Designing a nanobody against tubulin-specific chaperone A

Target, tubulin-specific chaperone A from Spirurina: MADAALLKEVNIKTGIVKRLVKELACYKKEAEKEESKLKSMKADPKADEYLVKKQAEVLQDTRQMIPNCTQRVVKALEDLKKVSFLELPS

Starting nanobody, numbered sequentially along the chain: QVQLVESGGGLVQPGGSLRLSCAASGFTIRIGDAGWYRQAPGKQRELVARFFEGGRPLYADSVKGRFTISGDNAKNTVYLQMNSLKPEDTAVYYCNADIYDDDGGGGEQDYWGQGTQVTVSS

The predicted pose of the binder on its target:
Amino acid sequence: MADAALLKEVNIKTGIVKRLVKELACYKKEAEKEESKLKSMKADPKADEYLVKKQAEVLQDTRQMIPNCTQRVVKALEDLKKVSFLELPS
Amino acid sequence: QVQLVESGGGLVQPGGSLRLSCAASGFTIRIGDAGWYRQAPGKQRELVARFFEGGRPLYADSVKGRFTISGDNAKNTVYLQMNSLKPEDTAVYYCNADIYDDDGGGGEQDYWGQGTQVTVSS
């Protein structure tokens, strides 16, 4: 039935959004952990400057995933909205 | 009934390698979100690695460069390749996965395996 096929497509696109939102939350949480570690290293007068620099690079690498994943979430939401607004029974 | 089954654990010398597998029984795993956790005696369970389909995996600092998480949708399996093993890697390793049907819809969360023992002798 057309309604069953539509509901299946909605379920697929909803699942994609859910997984991407969870992934985004994981990158944000990891960045917070890495930032806290960096702040602690910078506050330690015995901290090795090379290790501080490497930790800052780790944080930057994780932070770069946030806008990338955000764009994927936005795209997935747009795809879901197109199907939901035009094809779901009222 | 959903079950995750870990395998590949064992006893290995320092510097050795093991490959852990996590397979889902009775359904298809889509490799969208899976992770490996470990728990050493007297310690809390900690994240080792997480895998995201189309994204970048996350690793605990203590395993970066030594462990690699990957997935194989054709086999409904997630792997953890562990190289350059150290005595401090000794723990029970648990798989955690988001499991959903083959067409990607309606995933369920927080399925856990029973664990597989990894022992790195010193």

Nothing here is measured by experiment; all structures and binding effects are computational predictions.

1. Does L58K, in the binder's CDR2, tend to improve or spoil binding? Prediction: it spoils it badly. Leu58 rests against the target's Cys26, Tyr27 and Glu30, whereas the variant cannot be placed reliably. Lysine might seem a good partner for Glu30, but the cysteine and tyrosine probably need a hydrophobic neighbour.

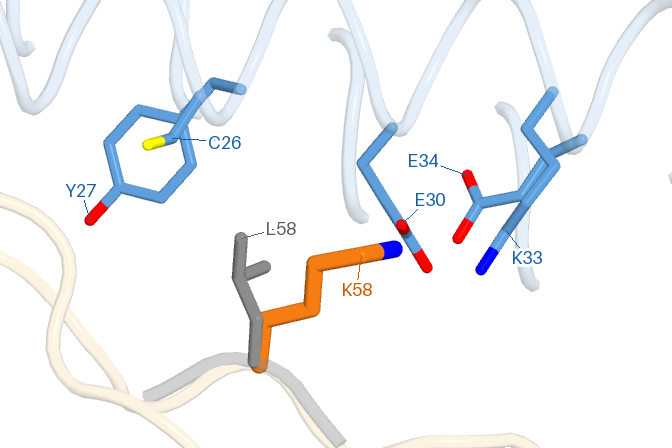
L58K overlaid on the parent's pose near target Cys26, Tyr27 and Glu30, with the old side chain gray, the new one orange and target residues blue. Throughout, dashed lines are the polar contacts of just the one model drawn; only those that persist from model to model count as bonds in the text.

2. Which binds more strongly, the F52V variant or the parent sequence? Prediction: the parent, by far. Phe52, also in CDR2, lies against the target's Glu23, Cys26 and Tyr27. With valine, no dependable binding position emerges. Valine is hydrophobic too, but probably too short to cover the same helical surface.

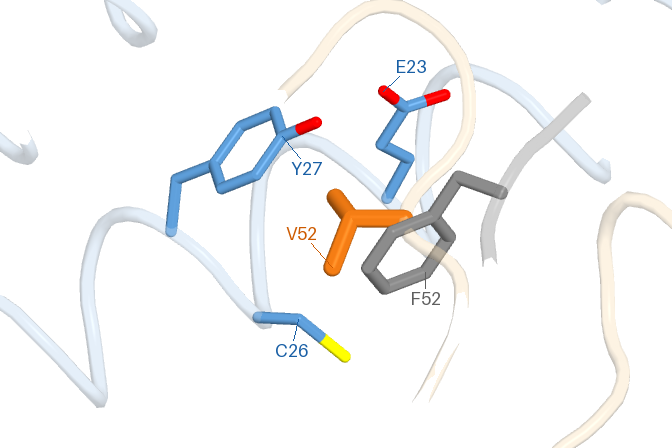
F52V overlaid on the parent's pose near target Glu23, Cys26 and Tyr27.

3. If built, would a variant with G104S and G107I in CDR3 beat the parent? Prediction: most likely, yes. Gly104 only grazes the target's Asn11 and Ile12, and Ser104 has no lasting contact. Ile107, however, rests against Asn11, where glycine offered nothing steady. The binder's Gly105 gains a backbone hydrogen bond to Asn11, and its Tyr100 moves from target Arg19 to Ile12. Replacing two glycines may steady the loop, though neither mutation can be credited alone. This variant becomes the parent.

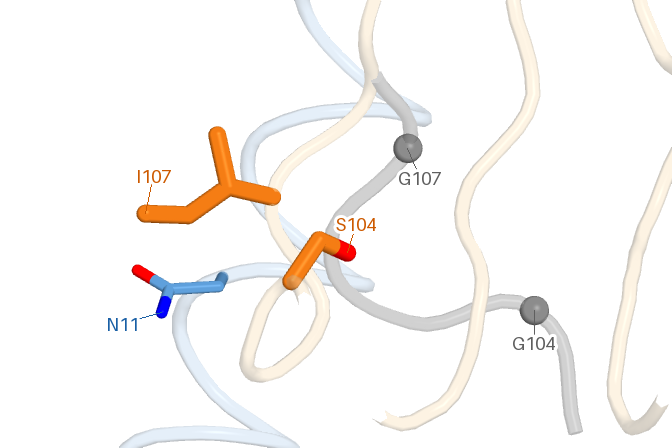
G104S and G107I near target Asn11, with the earlier binder overlaid on the variant's pose.

4. Is a variant with L58F and G105V a stronger or weaker binder than the parent? Prediction: a much weaker one. Leu58 touches the target's Cys26 and Glu30, and the Gly105 backbone bonds to its Asn11. The variant has no trustworthy placement. The ring could crowd the leucine's site, or valine could distort CDR3.

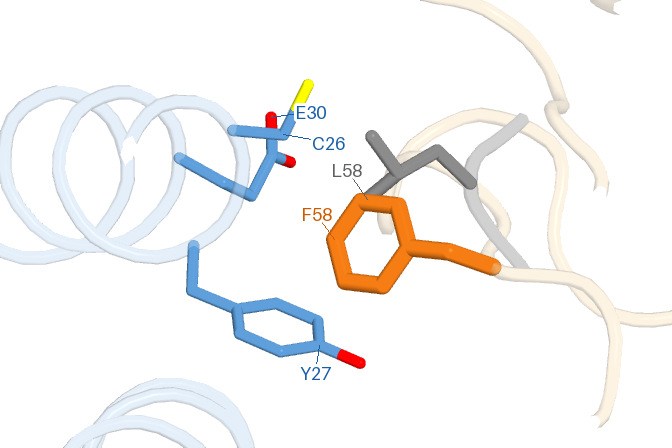
L58F near target Cys26, Tyr27 and Glu30.

5. Is it true or false that G54N in CDR2 boosts affinity? Prediction: false; affinity falls sharply. Gly54 just brushes the target's Arg72, and the variant's position is uncertain. So light a contact does not explain the loss, but the loop may rely on a backbone shape that suits glycine.

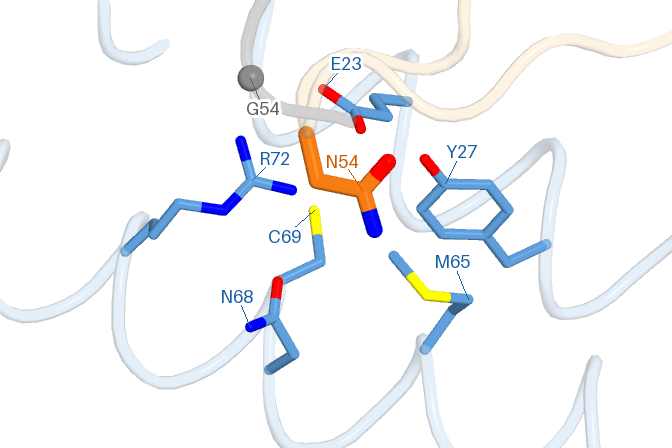
G54N overlaid on the parent's pose near target Glu23, Tyr27, Met65 and Arg72.

6. What do R30D, G55N and L58R together do to binding? Prediction: they impair it severely. Arg30 in CDR1 has no regular target contact, while Gly55 skims the target's Glu23, Tyr27, Met65 and Arg72. The variant cannot be positioned reliably. A positive charge replacing Leu58 recalls L58K, though the other mutations may contribute.

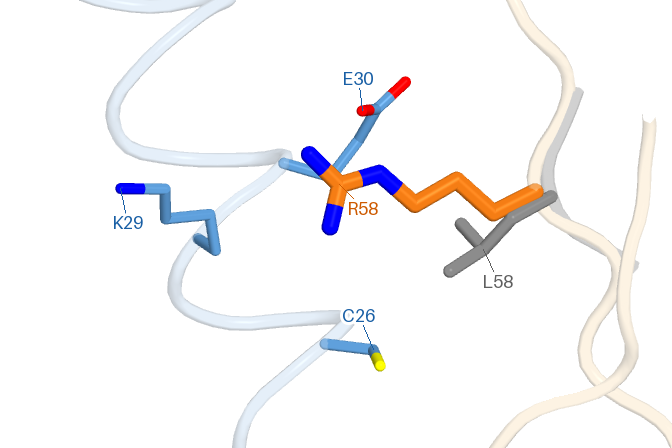
L58R overlaid on the parent's pose near target Cys26, Lys29 and Glu30.

7. Does R50L in CDR2 tend to improve or spoil binding? Prediction: it improves it. Arg50 holds a positive charge close to the target's positive Lys22. Leu50 only grazes target Cys26, so the benefit probably comes more from relieving repulsion than from new packing. The binder's Glu53 also gains a salt bridge to target Arg19. This variant becomes the parent.

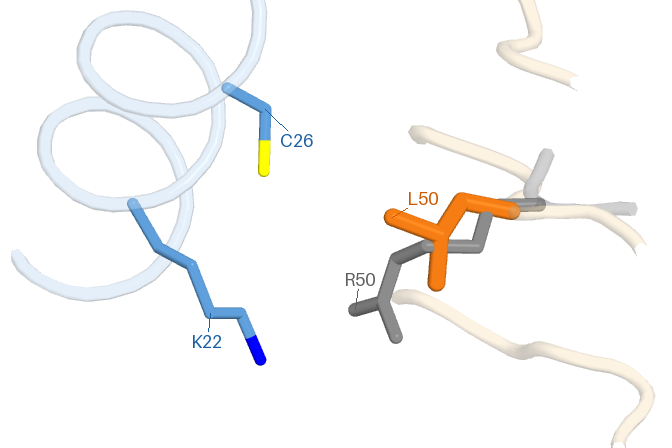
R50L near target Lys22 and Cys26.

8. Which binds more strongly, the parent or a variant with D33E, L58M and D98G? Prediction: the parent, by a wide margin. In CDR1, Asp33 forms a salt bridge with the target's Arg19; Glu33 still touches it but pairs with Lys22 instead. Met58 keeps leucine's partners, Gly98 gives up light CDR3 contacts with Arg19 and Lys22, and the binder's Glu53 loses its bridge to Arg19. Leaving that arginine with fewer acidic partners may be costly, but no single cause is isolated.

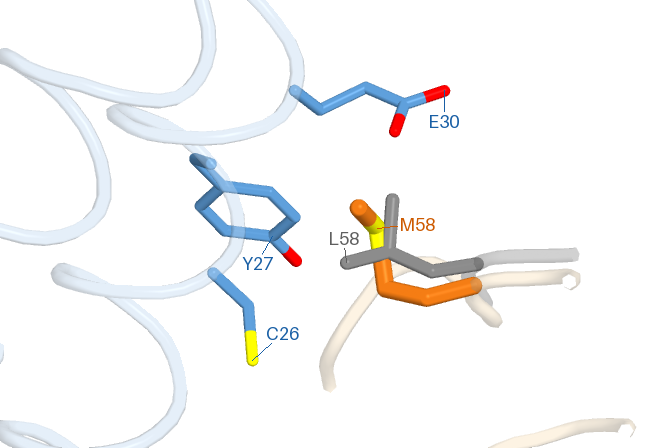
L58M near target Cys26, Tyr27 and Glu30.

9. Would a variant with D102Q, I107Q and E108M in CDR3 outdo the parent? Prediction: most likely, yes. Gln102 trades a salt bridge with the target's Lys8 for a backbone hydrogen bond. Where Ile107 simply leaned on target Asn11, Gln107 bonds to that residue's backbone, lies against Gly15 and hydrogen-bonds to Arg19. It thus takes over the partners of Glu108, while Met108 makes no lasting contact. Glutamine's reach and polar tip plausibly help offset the lost salt bridges from the binder's Glu108 and Glu53 to Arg19, and the lost Gly105 bond to Asn11. All three mutations enter the parent.

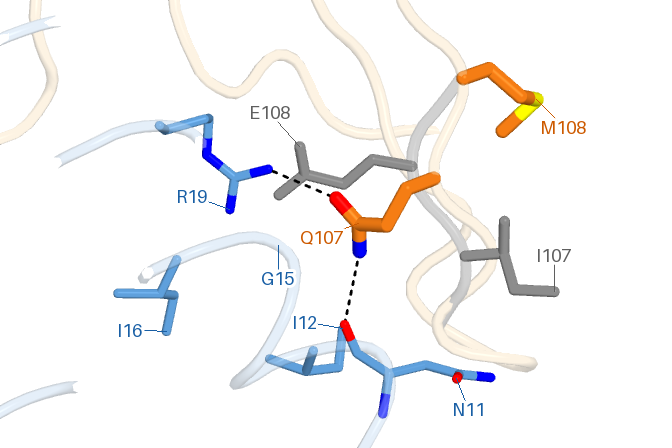
I107Q and E108M near target Asn11, Ile12, Gly15 and Arg19.

10. Do L50M, F52R and Q102L make a stronger or weaker binder? Prediction: a far weaker one. The variant has no credible placement, so its contacts are unknown. Swapping the Phe52 ring for a charge beside the target's Cys26 and Tyr27 is a likely culprit. However, the mutations also alter Leu50, near Cys26, and Gln102, whose backbone bonds to target Lys8.

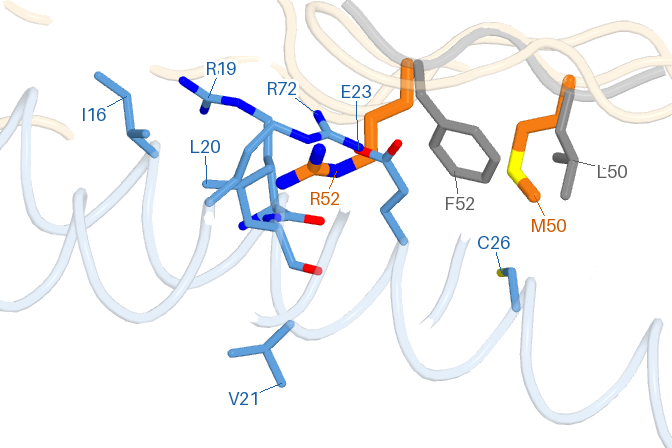
F52R and L50M overlaid on the parent's pose near target Arg19, Glu23 and Cys26.

11. Is it true or false that F52N, S104Q and G105R raise affinity? Prediction: false; it drops steeply. Ser104 and Gly105 only skim the target around Lys8 and Asn11, and the variant finds no convincing position. Small, polar asparagine is probably a poor substitute for the Phe52 ring, and Arg105 might also be repelled by Lys8.

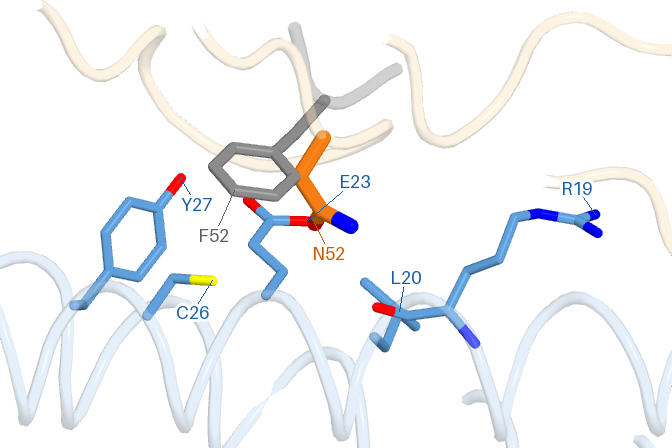
F52N overlaid on the parent's pose near target Glu23, Cys26 and Tyr27.

12. How do G55V, D98E and D103S affect binding? Prediction: they greatly impair it. In the parent, Gly55 grazes the target's Glu23, Tyr27 and Arg72, Asp98 forms a salt bridge with its Lys22, and Asp103 brushes its Lys8. The variant's placement is unreliable. Valine may crowd CDR2, or the longer acid may misalign the bridge.

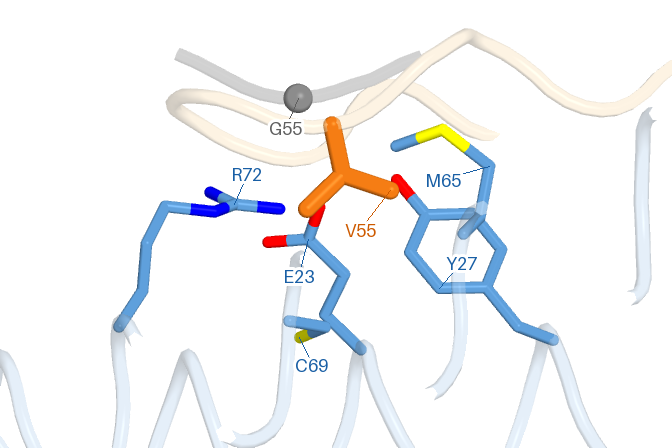
G55V overlaid on the parent's pose near target Glu23, Tyr27, Met65 and Arg72.

13. Do D33E and D98P tend to improve or spoil binding? Prediction: they spoil it badly. Glu33 keeps aspartate's contact with the target's Arg19 and takes over the Lys22 salt bridge, while Pro98 has no steady partner. The binder shifts: Met108 reaches target Gly15, but Phe52 and Leu58 leave Tyr27, and Gly54 loses a backbone hydrogen bond to Arg72. Relocating the bridge apparently does not make up for the loosened CDR2.

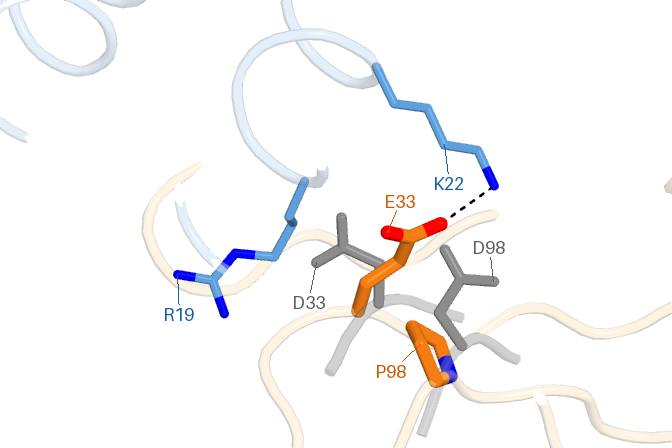
D33E and D98P near target Arg19 and Lys22.

14. Which binds more strongly, a variant with F52H and D98Y or the parent? Prediction: the parent. The variant docks differently. His52 touches the target's Tyr27 and Met65, leaving Glu23 and Cys26. Tyr98 has no bridge to Lys22, instead meeting target Ile16, Leu20 and Ala76 and bonding through its backbone to Arg72. These new contacts seem insufficient to replace the original arrangement.

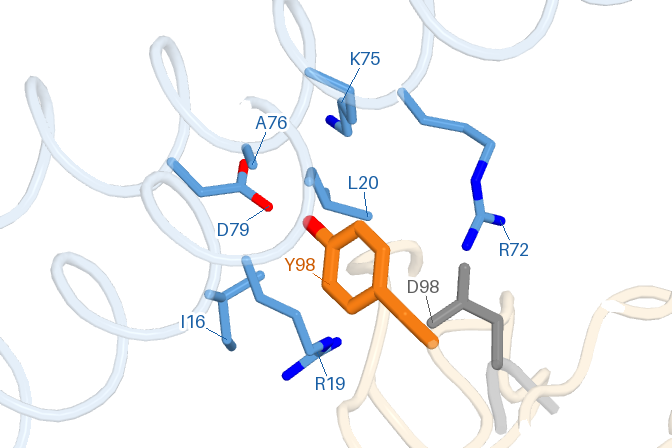
D98Y near target Ile16, Leu20, Arg72 and Ala76, with the earlier binder overlaid on the variant's pose.

15. If G54F and G105P were combined, would the variant beat the parent? Prediction: probably not; it falls far short. Phe54 keeps the backbone bond to the target's Arg72 and adds contacts with Ile16, Leu20 and Glu23. Pro105 presses on target Asn11 and Ile12, which glycine only grazed. The binder's Glu53 and Gly55 also gain bonds to Arg19 and Glu23, respectively. Yet its Arg56 no longer lies against Thr62, and its Gln107 lets go of Asn11 and Gly15. These losses may matter, but the contacts do not readily explain so large a fall.

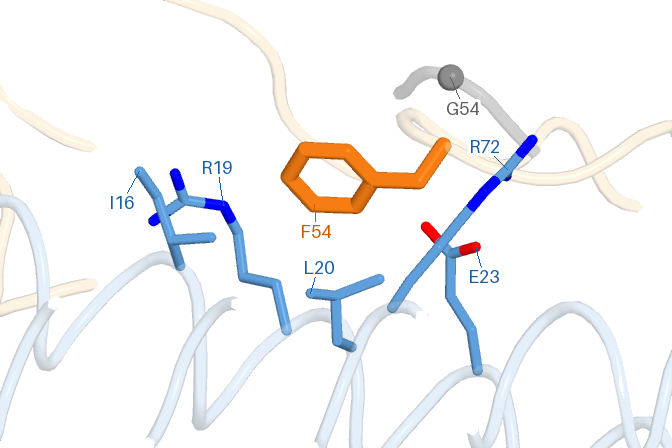
G54F near target Ile16, Leu20, Glu23 and Arg72.

16. Is the R56H variant a stronger or weaker binder than the parent? Prediction: neither; they bind about equally. Like arginine, this CDR2 histidine bonds through its backbone to the target's Tyr27 and rests against Tyr27 and Met65. It loses the hydrogen bond and packing with Thr62, which therefore seem dispensable. The parent keeps Arg56.

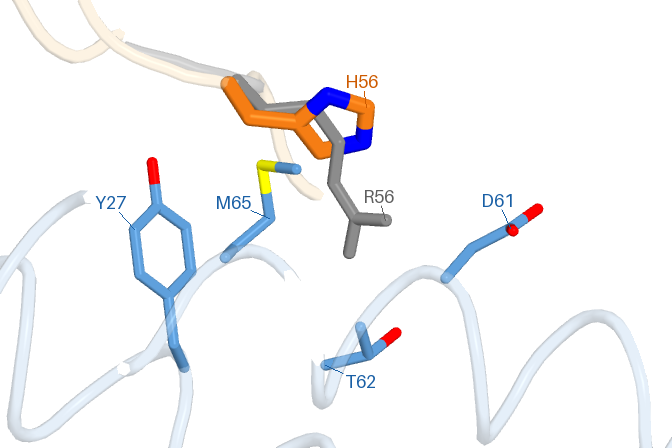
R56H near target Tyr27, Thr62 and Met65.

17. Is it true or false that F52W and Y100P boost affinity? Prediction: false; affinity goes far down. Trp52 retains the target's Glu23 and Cys26 but leaves Tyr27 for Arg19 and Lys22. Pro100 loses tyrosine's contact with target Ile12. The binder's Gly105 and Gln107 gain contacts with Asn11, but its Gly54 parts from Arg72, Leu58 from Glu30, and Asp98 from Lys22. The larger ring may disturb its neighbours, although the proline could share the blame.

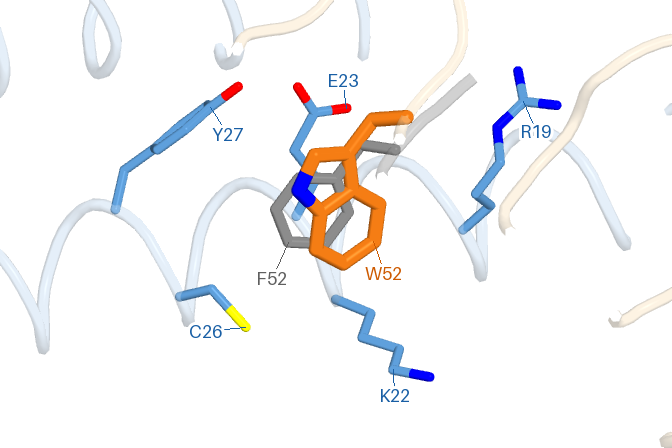
F52W near target Arg19, Lys22, Glu23, Cys26 and Tyr27.

18. What does F52S do to binding? Prediction: it impairs it severely. No reliable complex emerges. Serine presumably cannot cover the target's Glu23, Cys26 and Tyr27. Like F52V, this lone mutation points to the importance of the phenylalanine ring.

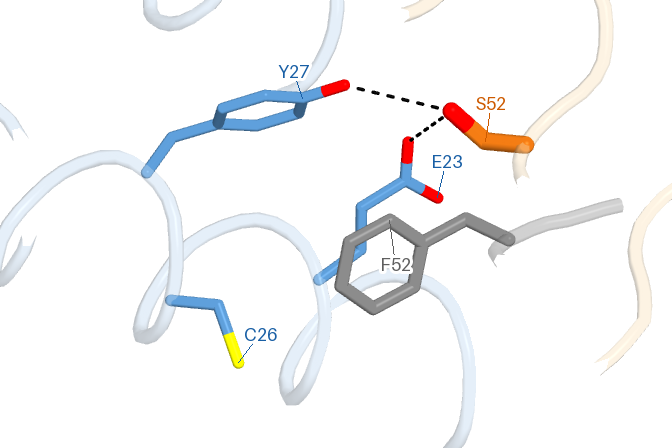
F52S overlaid on the parent's pose near target Glu23, Cys26 and Tyr27.

19. Do L58I and S104E tend to improve or spoil binding? Prediction: they spoil it badly. Ile58 touches the same target residues as leucine, and Glu104 merely brushes target Lys8, where serine grazed Lys8 and Asn11. Elsewhere, hydrogen bonds vanish from the binder's Gly54 to Arg72, Gln102 to Lys8, and Gln107 to Asn11. Either mutation might unsettle the loops; the local contacts do not show which.

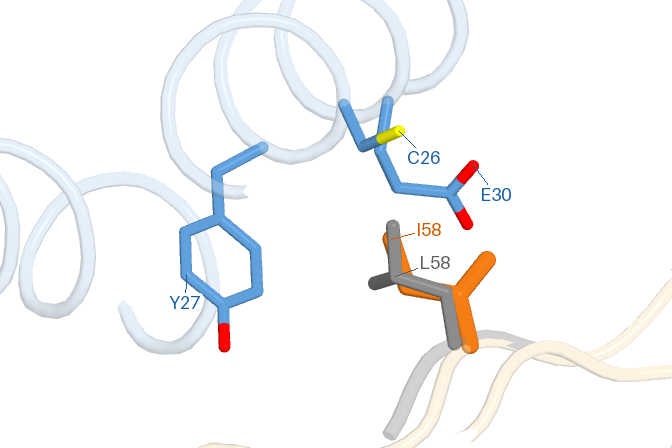
L58I near target Cys26, Tyr27 and Glu30.

The best design is variant 9, which carries R50L, D102Q, G104S, G107Q and E108M relative to the start. It has a confidently modelled interface and is predicted to bind far better than the starting nanobody.

Final sequence: QVQLVESGGGLVQPGGSLRLSCAASGFTIRIGDAGWYRQAPGKQRELVALFFEGGRPLYADSVKGRFTISGDNAKNTVYLQMNSLKPEDTAVYYCNADIYDQDSGGQMQDYWGQGTQVTVSS

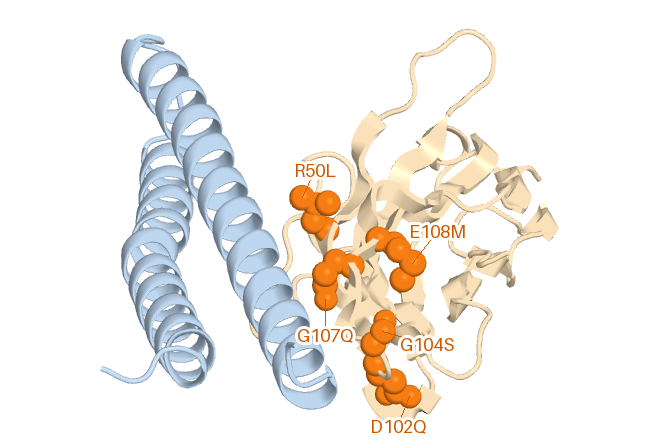
The final complex, with the target pale blue, the binder pale orange and side chains that differ from the start as orange spheres.

The predictions favor a closely fitted CDR2 on the target's Glu23, Cys26, Tyr27 and Glu30, with an aromatic phenylalanine at binder position 52 and a hydrophobic leucine at 58. Every variant replacing either fares worse, although many carry other mutations. The same holds for the binder's Gly54, whose backbone bonds to target Arg72, and Gly55. Position 56 accepts arginine or histidine against target Tyr27 and Met65.

Near the target's Lys22, the predictions favor neutral leucine over arginine at binder position 50, with Asp98 supplying a salt bridge and Asp33 resting against neighbouring Arg19. In the favored CDR3, Tyr100 meets target Ile12, the Gln102 backbone bonds to Lys8, and the long, polar Gln107 spans Asn11, Gly15 and Arg19. The binder's framework adds salt bridges from Asp61 to target Lys33 and from Lys64 to target Glu30. The changes to avoid, on these predictions, are a smaller side chain at 52, a positive charge at 50 or 58, replacement of the CDR2 glycines, and added contacts that come at the expense of established ones.